Scientist: The target is the bacterial large ribosomal subunit protein uL18, possibly just one domain of it: MSRIKGTVDRPRMSVHRSNRQLYVQIIDDYSGKVITGASTLSEEMKKIDASTPQERARELGKLIASKASERKITKVAFDRKKFKYHGNLKALAEGAREGGLEF

The starting binder is this nanobody, numbered sequentially rather than by an antibody scheme: QVQLVESGGGSVQAGGSLRLSCAASGSRSIILMMGWFRQAPGKEREGVAALRVGSGTTYYANSVKGRFTVSLDNAKNTVYLQMNSLKPEDTALYYCAAATRLRGNFDDPSFYDYWGQGTQVTVSA

In silico complex, binder last:
């Protein structure tokens, strides 16, 4: 099998979109466990001064990167599934890289 | 947006200790690094210590390593600088700074997006 899959040193960062929200999880594919996660509904996001959805997505990217660093995770395999890489998803990825995640 | 307020400065004799605090408030971006800088009269602002939010990794200038300790209280959004074994050359205006992006070195002032107004530390011989 050769699908997008995390390794021990590069867990999978999975992104999901709904109508108005973004969700991101970091997953250990070998154990099947979610290591950490965040969304635009997370408590930390309620205080963010963001005027556009892209700004919020960028801040979400920074948040998941900070949560990953708590777990000593610096490298991930980015899994955007079927979602197009532009707009909010691109902003999230940019924020995650600004927060120190490598992918 | 982010407001940073330092406190805890003052006068102390050489060999003494001080603890600086920096409280972050207001509407904000996600903060990724908190740093301390200092500036003595006639000198350039220099990086002293920093802490990566999340991992807790700390960074120190060689001149303060072993004497200063930076720490963070996430619940209070407050970063501290414990300064022990103070020397007259530590006399300076101390600034708290916050970065919303991780790029560059901890001691580069251009790395930080928000700055406090500073708190004075004076160490007499």

Where does it sit?

Colleague: Across a patch of target helices and loops. In the binder's CDR1, Ser27 and Arg28 meet target Asp49, Ile30 nestles among Ile48, Glu59, Lys62 and Leu63, and Leu32 rests against Lys62 and Gly99. CDR2 reaches target Ser69, Lys72 and Gly99, while CDR3 meets Lys62, Glu98 and Gly99. These structures, like every gain or loss I describe, are computed estimates, not measurements.

Scientist: What happens in the first trial, with binder mutations Ser29→Ala/Leu102→Tyr?

Colleague: Predicted binding is improved, and this becomes the running best. In CDR3, Tyr102 keeps leucine's backbone hydrogen bond with target Glu98 and extends the packing from Gly99 to Gly100, plausibly because glycines leave room for a flat ring. Binder position 29 only grazes target Ile48 and Glu59 either way. Neither mutation can be credited separately.

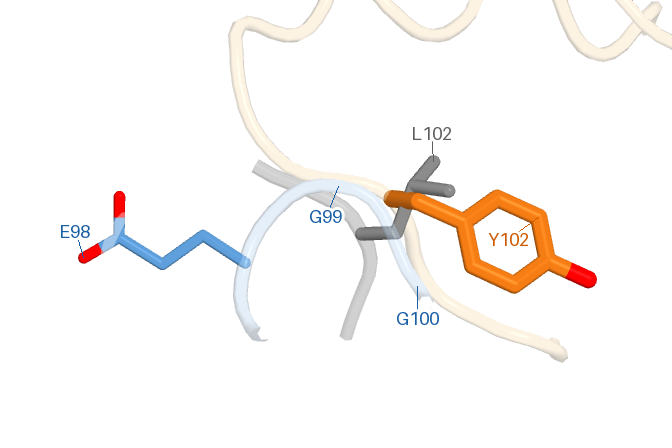
Leu102→Tyr beside target Glu98, Gly99 and Gly100, with the old side chain gray, the new one orange and target residues blue. In every panel, a dashed line is a polar contact in that particular model; a bond that most other predictions lack is treated as absent in the text.

Scientist: On that background, what about Ser55→His/Arg101→Trp?

Colleague: The pair is expected to hurt greatly. In CDR2, Ser55 hydrogen-bonds through its backbone to target Ser69 and Lys72, while CDR3's Arg101 lies against Glu98. The variant cannot be placed reliably, so crowding by the rings is only a guess.

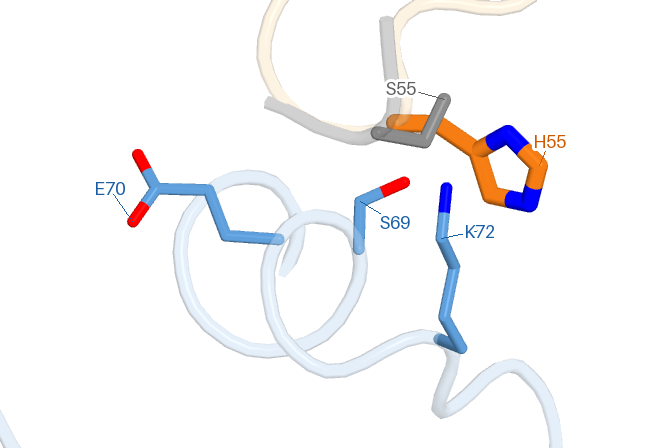
Ser55→His near target Ser69, Glu70 and Lys72.

Scientist: And Tyr102→Asn?

Colleague: Predicted binding is much weaker. Asparagine keeps the backbone bond with target Glu98 and adds a hydrogen bond to Gly99's backbone, but no longer covers Gly100. Binder Arg52 also loses its bond to Gly99, and Arg101 its packing against Glu98. A new polar contact apparently cannot replace the ring's broad surface.

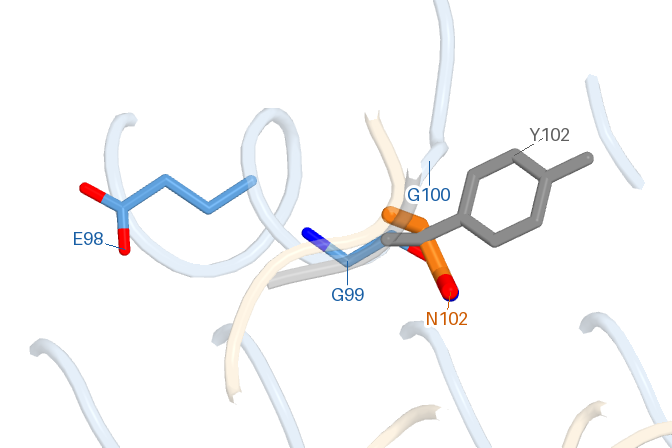
Tyr102→Asn beside target Glu98, Gly99 and Gly100.

Scientist: How does Leu32→Ile/Gly54→Ala fare?

Colleague: It is far inferior by the score. In the running best, Leu32 sits against target Lys62 and Gly99, and CDR2's Gly54 skims Ser66, Ser69 and Glu70. Both mutations add bulk near the backbone, but without a dependable pose I cannot assign the blame from this trial.

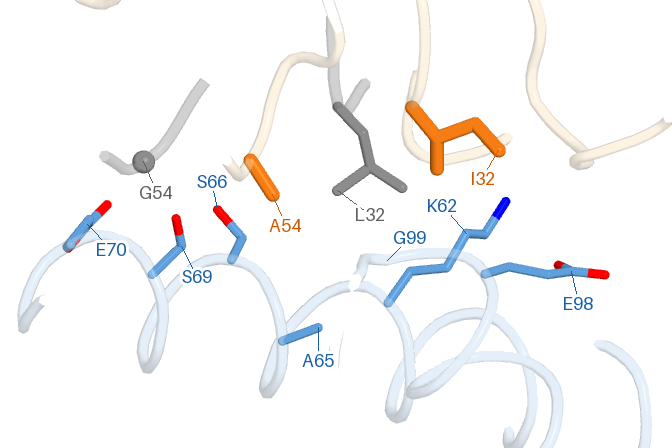
Leu32→Ile/Gly54→Ala among target residues including Lys62, Ser66, Ser69 and Gly99.

Scientist: What does Ser55→Arg do?

Colleague: It is predicted to impair binding. Arginine retains the backbone bonds to target Ser69 and Lys72, adds packing against Lys72 and hydrogen-bonds to Thr74. Those gains don't explain the decline, though bringing a positive charge near a lysine may carry a cost.

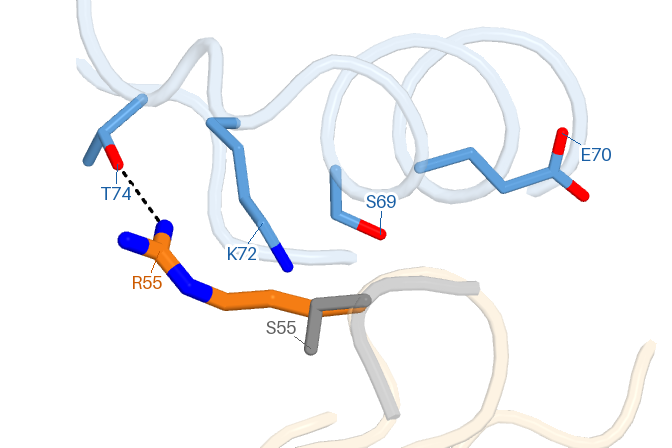
Ser55→Arg with target Ser69, Glu70, Lys72 and Thr74.

Scientist: And Tyr102→Arg?

Colleague: Predicted binding is sharply reduced. The ring lying over target Gly99 and Gly100 gives way to a flexible, charged chain. That may suit the glycine surface poorly, but the new contacts are too uncertain to describe.

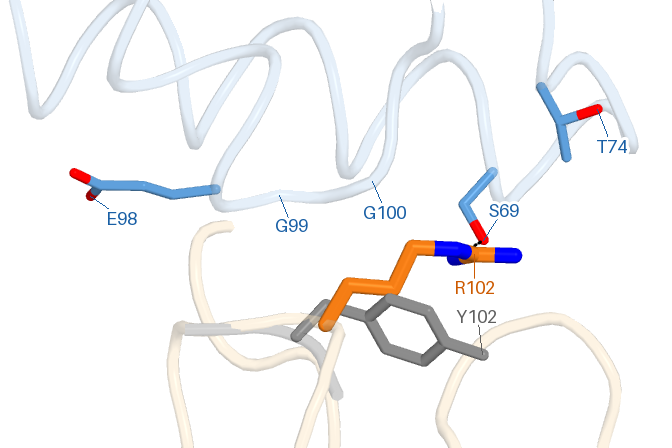
Tyr102→Arg near target residues including Glu98, Gly99 and Gly100.

Scientist: What comes of Ser27→Arg in CDR1?

Colleague: It is superior by the score and joins the running best. Ser27 by this stage only brushes target Lys47, and arginine finds no stable partner, so contacts don't explain the gain. Longer-range attraction to acidic target residues such as Asp49 is one possibility.

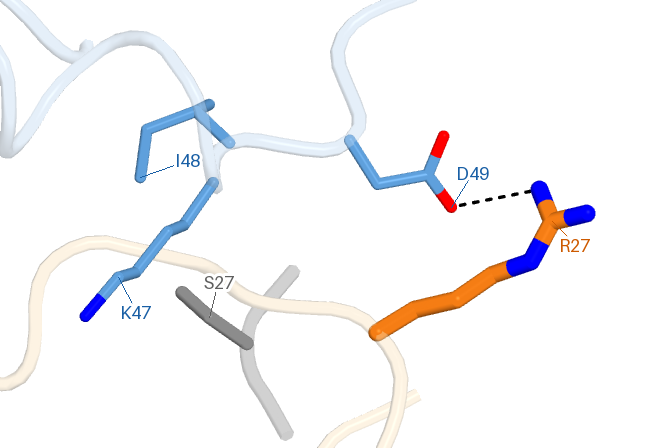
Ser27→Arg near target Lys47, Ile48 and Asp49.

Scientist: And Ala29→Val, in the same loop?

Colleague: Predicted binding is stronger, so valine is carried forward too. Where alanine hardly reaches target Ile48 and Glu59, the larger valine packs against Glu59. Binder Arg27 now forms a salt bridge with target Glu55 and a hydrogen bond to Asp49's backbone, and binder Arg28's backbone gains a bond to Asp49. Valine may settle the loop so that its neighbours can engage.

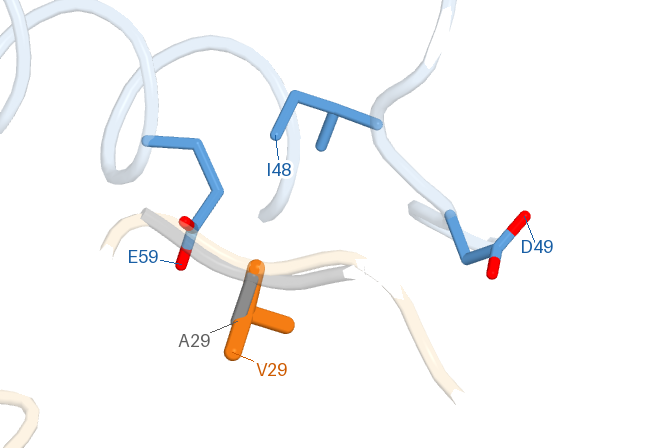
Ala29→Val beside target Ile48, Asp49 and Glu59.

Scientist: How does Leu32→His/Tyr102→Asp compare with that design?

Colleague: It is predicted to impair binding severely, and no trustworthy pose emerges. Leu32 and Tyr102 both normally press against target Gly99. Polar replacements could undo that packing, and aspartate might be repelled by target Glu98.

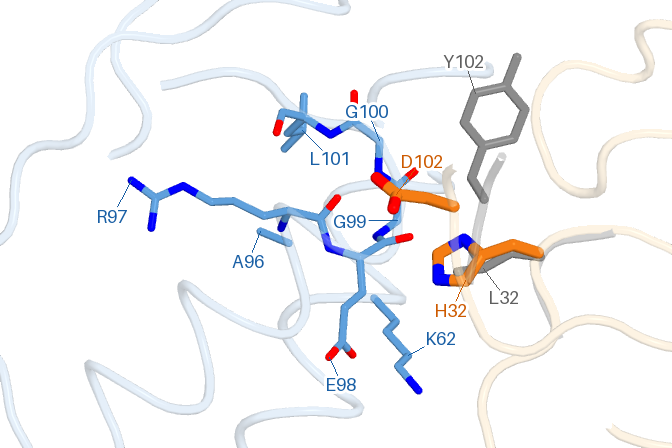
Leu32→His/Tyr102→Asp laid onto the earlier design's pose, near target Lys62, Glu98, Gly99 and Gly100.

Scientist: What about Ser55→Pro?

Colleague: Predicted binding is far weaker. Proline still touches target Ser69 but loses the backbone hydrogen bond to it, perhaps because its backbone nitrogen has no hydrogen to donate. Binder Tyr102 also comes off target Gly100.

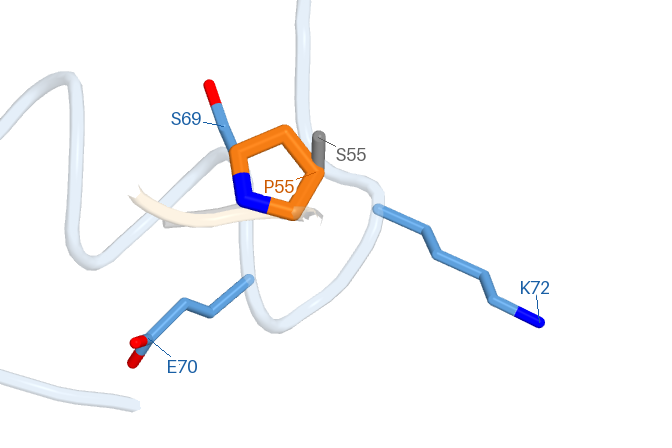
Ser55→Pro beside target Ser69, Glu70 and Lys72.

Scientist: And the trial of Leu32→Tyr?

Colleague: It is expected to hurt considerably. Tyrosine trades leucine's packing against target Lys62 and Gly99 for hydrogen bonds to the Lys62 and Leu63 backbones and contact with Ser66. The binder shifts, and its Arg27 loses packing with target Asp49 and cedes the Glu55 salt bridge to binder Arg28. The ring seems too large for leucine's place.

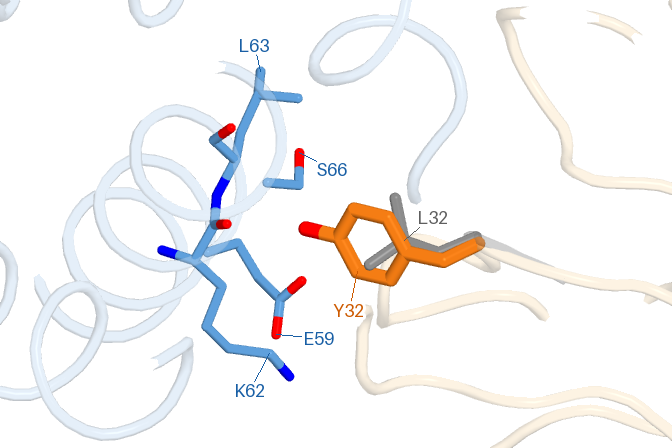
Leu32→Tyr with the old binder laid onto the new pose, beside target Glu59, Lys62, Leu63 and Ser66.

Scientist: What happens with Arg27→Thr/Val29→Glu?

Colleague: Predicted binding is greatly reduced. Thr27 makes a backbone bond with target Asp49 but cannot keep the salt bridge to Glu55. Glu29 pairs with target Lys62, yet sits close to Glu59, probably turning valine's packing partner into a source of repulsion. The pose moves, and binder Arg28 leaves target Lys47 and Asp49 for Glu55. Either mutation could be responsible.

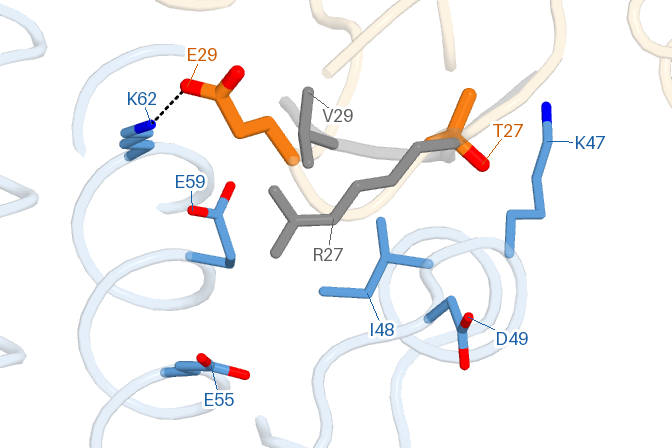
Arg27→Thr/Val29→Glu among target residues including Asp49, Glu55, Glu59 and Lys62.

Scientist: And Arg101→Gly?

Colleague: That is inferior by the score. Arginine lies against target Glu98, whereas glycine, lacking a side chain, scarcely reaches it. Binder Arg27 also loses its packing with target Asp49. Arginine's length and charge presumably suit the glutamate, even without a salt bridge.

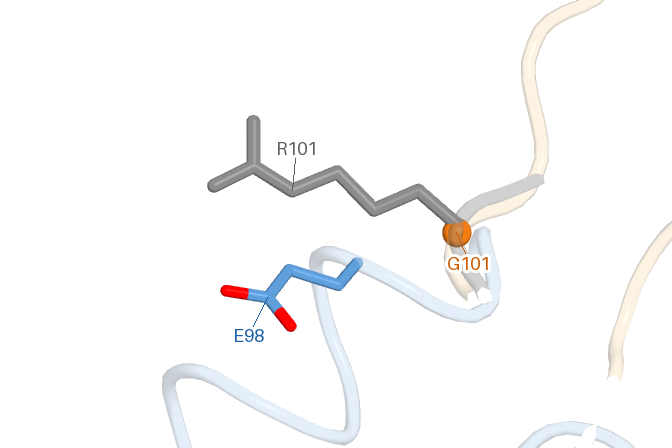
Arg101→Gly beside target Glu98.

Scientist: How does Gly26→Ser/Ser55→Thr turn out?

Colleague: Predicted binding is much weaker. Gly26 in CDR1 only skims target Asp49, while Ser55 packs and bonds with Ser69. Losing glycine's flexibility or adding threonine's branch might distort a loop, but the variant's placement is too uncertain to tell.

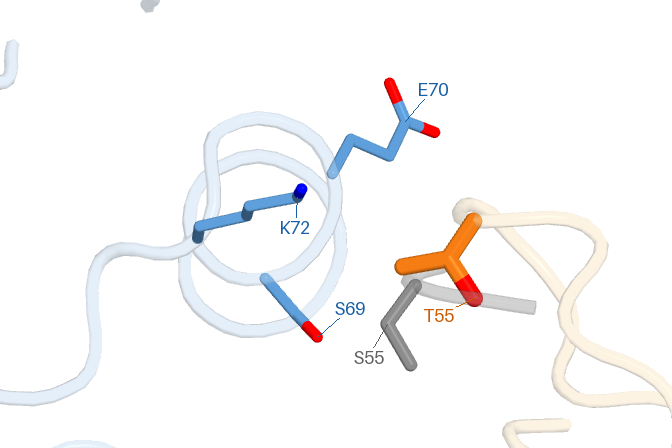
Ser55→Thr near target Ser69, Glu70 and Lys72.

Scientist: What about Ile30→Asn/Arg52→Thr?

Colleague: Together they are expected to hurt badly, and the model settles on no reliable pose. Asparagine is probably a poor substitute for isoleucine against the hydrophobic target residues Ile48 and Leu63. In CDR2, threonine may be too short to reproduce Arg52's hydrogen bond to the backbone of target Gly99.

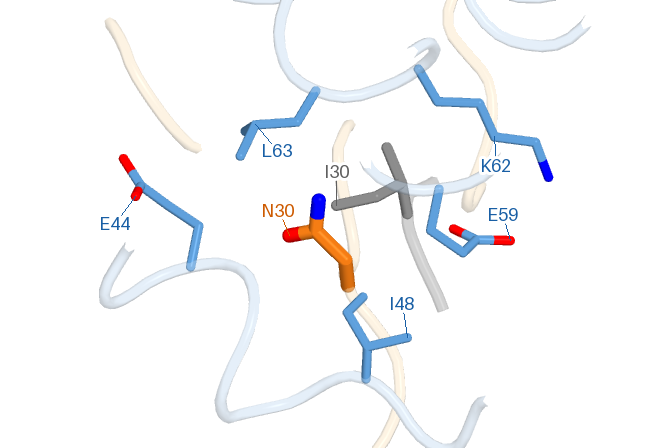
Ile30→Asn among target residues including Ile48, Glu59, Lys62 and Leu63.

Scientist: And the binder's Ser55→Glu?

Colleague: It is far inferior by the score. Contact with target Ser69 survives, but the backbone hydrogen bond goes, as with proline. Arginine keeps that bond and costs less, suggesting that the bond matters without being the whole story.

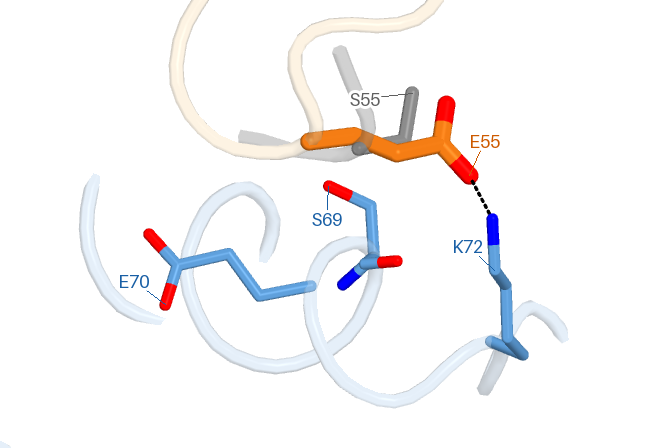
Ser55→Glu beside target Ser69, Glu70 and Lys72.

Scientist: What does Ile30→Gln/Arg101→Ser give?

Colleague: Predicted binding is markedly reduced. Gln30 still contacts target Ile48, Lys62 and Leu63 and adds hydrogen bonds to Glu59 and Leu63, while Ser101 all but loses Glu98. Binder Val29 comes off target Glu59, and binder Leu32 off Gly99. The new bonds apparently don't repay the lost packing, though each mutation's share is unclear.

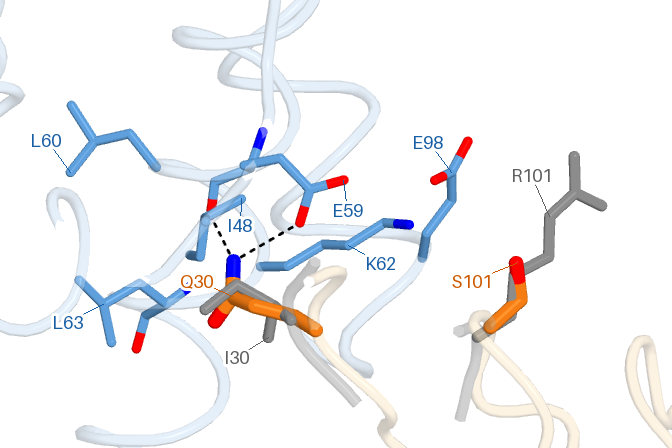
Ile30→Gln/Arg101→Ser with target residues including Ile48, Glu59, Leu63 and Glu98.

Scientist: And Gly54→Ala on its own?

Colleague: It is predicted to impair binding greatly. Alanine presses against target Ser66, which glycine merely skims. Binder Ile30 gains a backbone bond to target Lys62, but binder Ser55 loses both its bond and its packing with Ser69. Even a methyl group seems to push CDR2 out of place, which could also account for the earlier result with Leu32→Ile/Gly54→Ala.

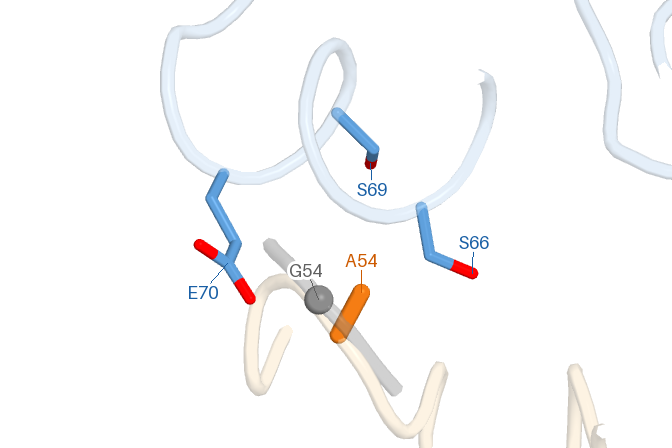
Gly54→Ala beside target Ser66, Ser69 and Glu70.

Scientist: How about Leu32→Tyr/Thr100→Val?

Colleague: Predicted binding is far weaker, with no dependable pose. Leu32 normally rests against target Lys62 and Gly99, and CDR3's Thr100 bonds through its backbone to Lys62. Tyrosine alone is already very costly, so valine's effect remains unknown.

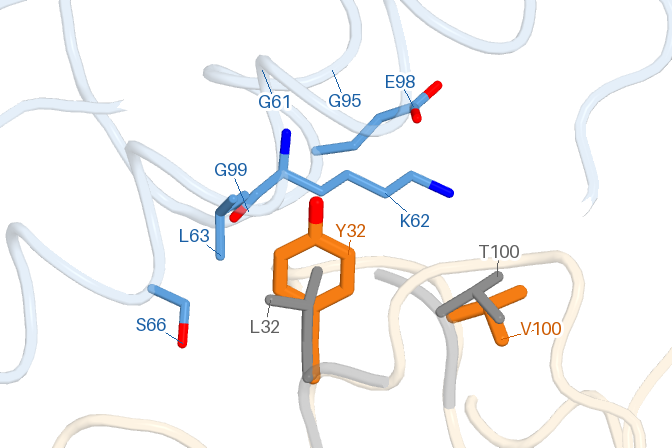
Leu32→Tyr/Thr100→Val laid onto the earlier design's pose, near target Lys62, Leu63, Ser66 and Gly99.

Scientist: Which design is best overall?

Colleague: The one carrying Ser27→Arg/Ser29→Val/Leu102→Tyr. It is far superior to the start by the score, and its interface is confidently predicted. Its sequence is: QVQLVESGGGSVQAGGSLRLSCAASGRRVIILMMGWFRQAPGKEREGVAALRVGSGTTYYANSVKGRFTVSLDNAKNTVYLQMNSLKPEDTALYYCAAATRYRGNFDDPSFYDYWGQGTQVTVSA

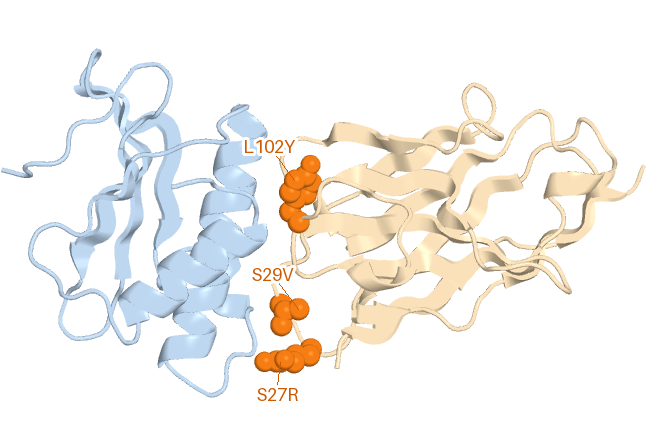
The whole final complex, with the target pale blue, the binder pale orange and side chains that differ from the start as orange spheres.

Scientist: So what does this target want from a binder?

Colleague: In CDR1, the predictions favor arginines at 27 and 28 facing the target's acidic Asp49 and Glu55, followed by aliphatic packing: Val29 against target Glu59, Ile30 against Ile48 and Leu63, and Leu32 against Lys62 and Gly99. In CDR2, they favor the long Arg52 reaching target Gly99, with small Gly54 and Ser55 letting the backbone bond to Ser69. In CDR3, they favor Thr100's backbone bond to target Lys62, Arg101 along Glu98, and an aromatic Tyr102 over Gly99 and Gly100.

They argue against enlarging binder positions 54 or 55, putting tyrosine at 32, stripping the side chain from 101, or swapping the ring at 102 for a small polar or charged group. Glutamate at 29 and polar residues at 30 also look unfavorable, though only paired mutations support that. Extra hydrogen bonds are not expected to help here when they displace existing packing.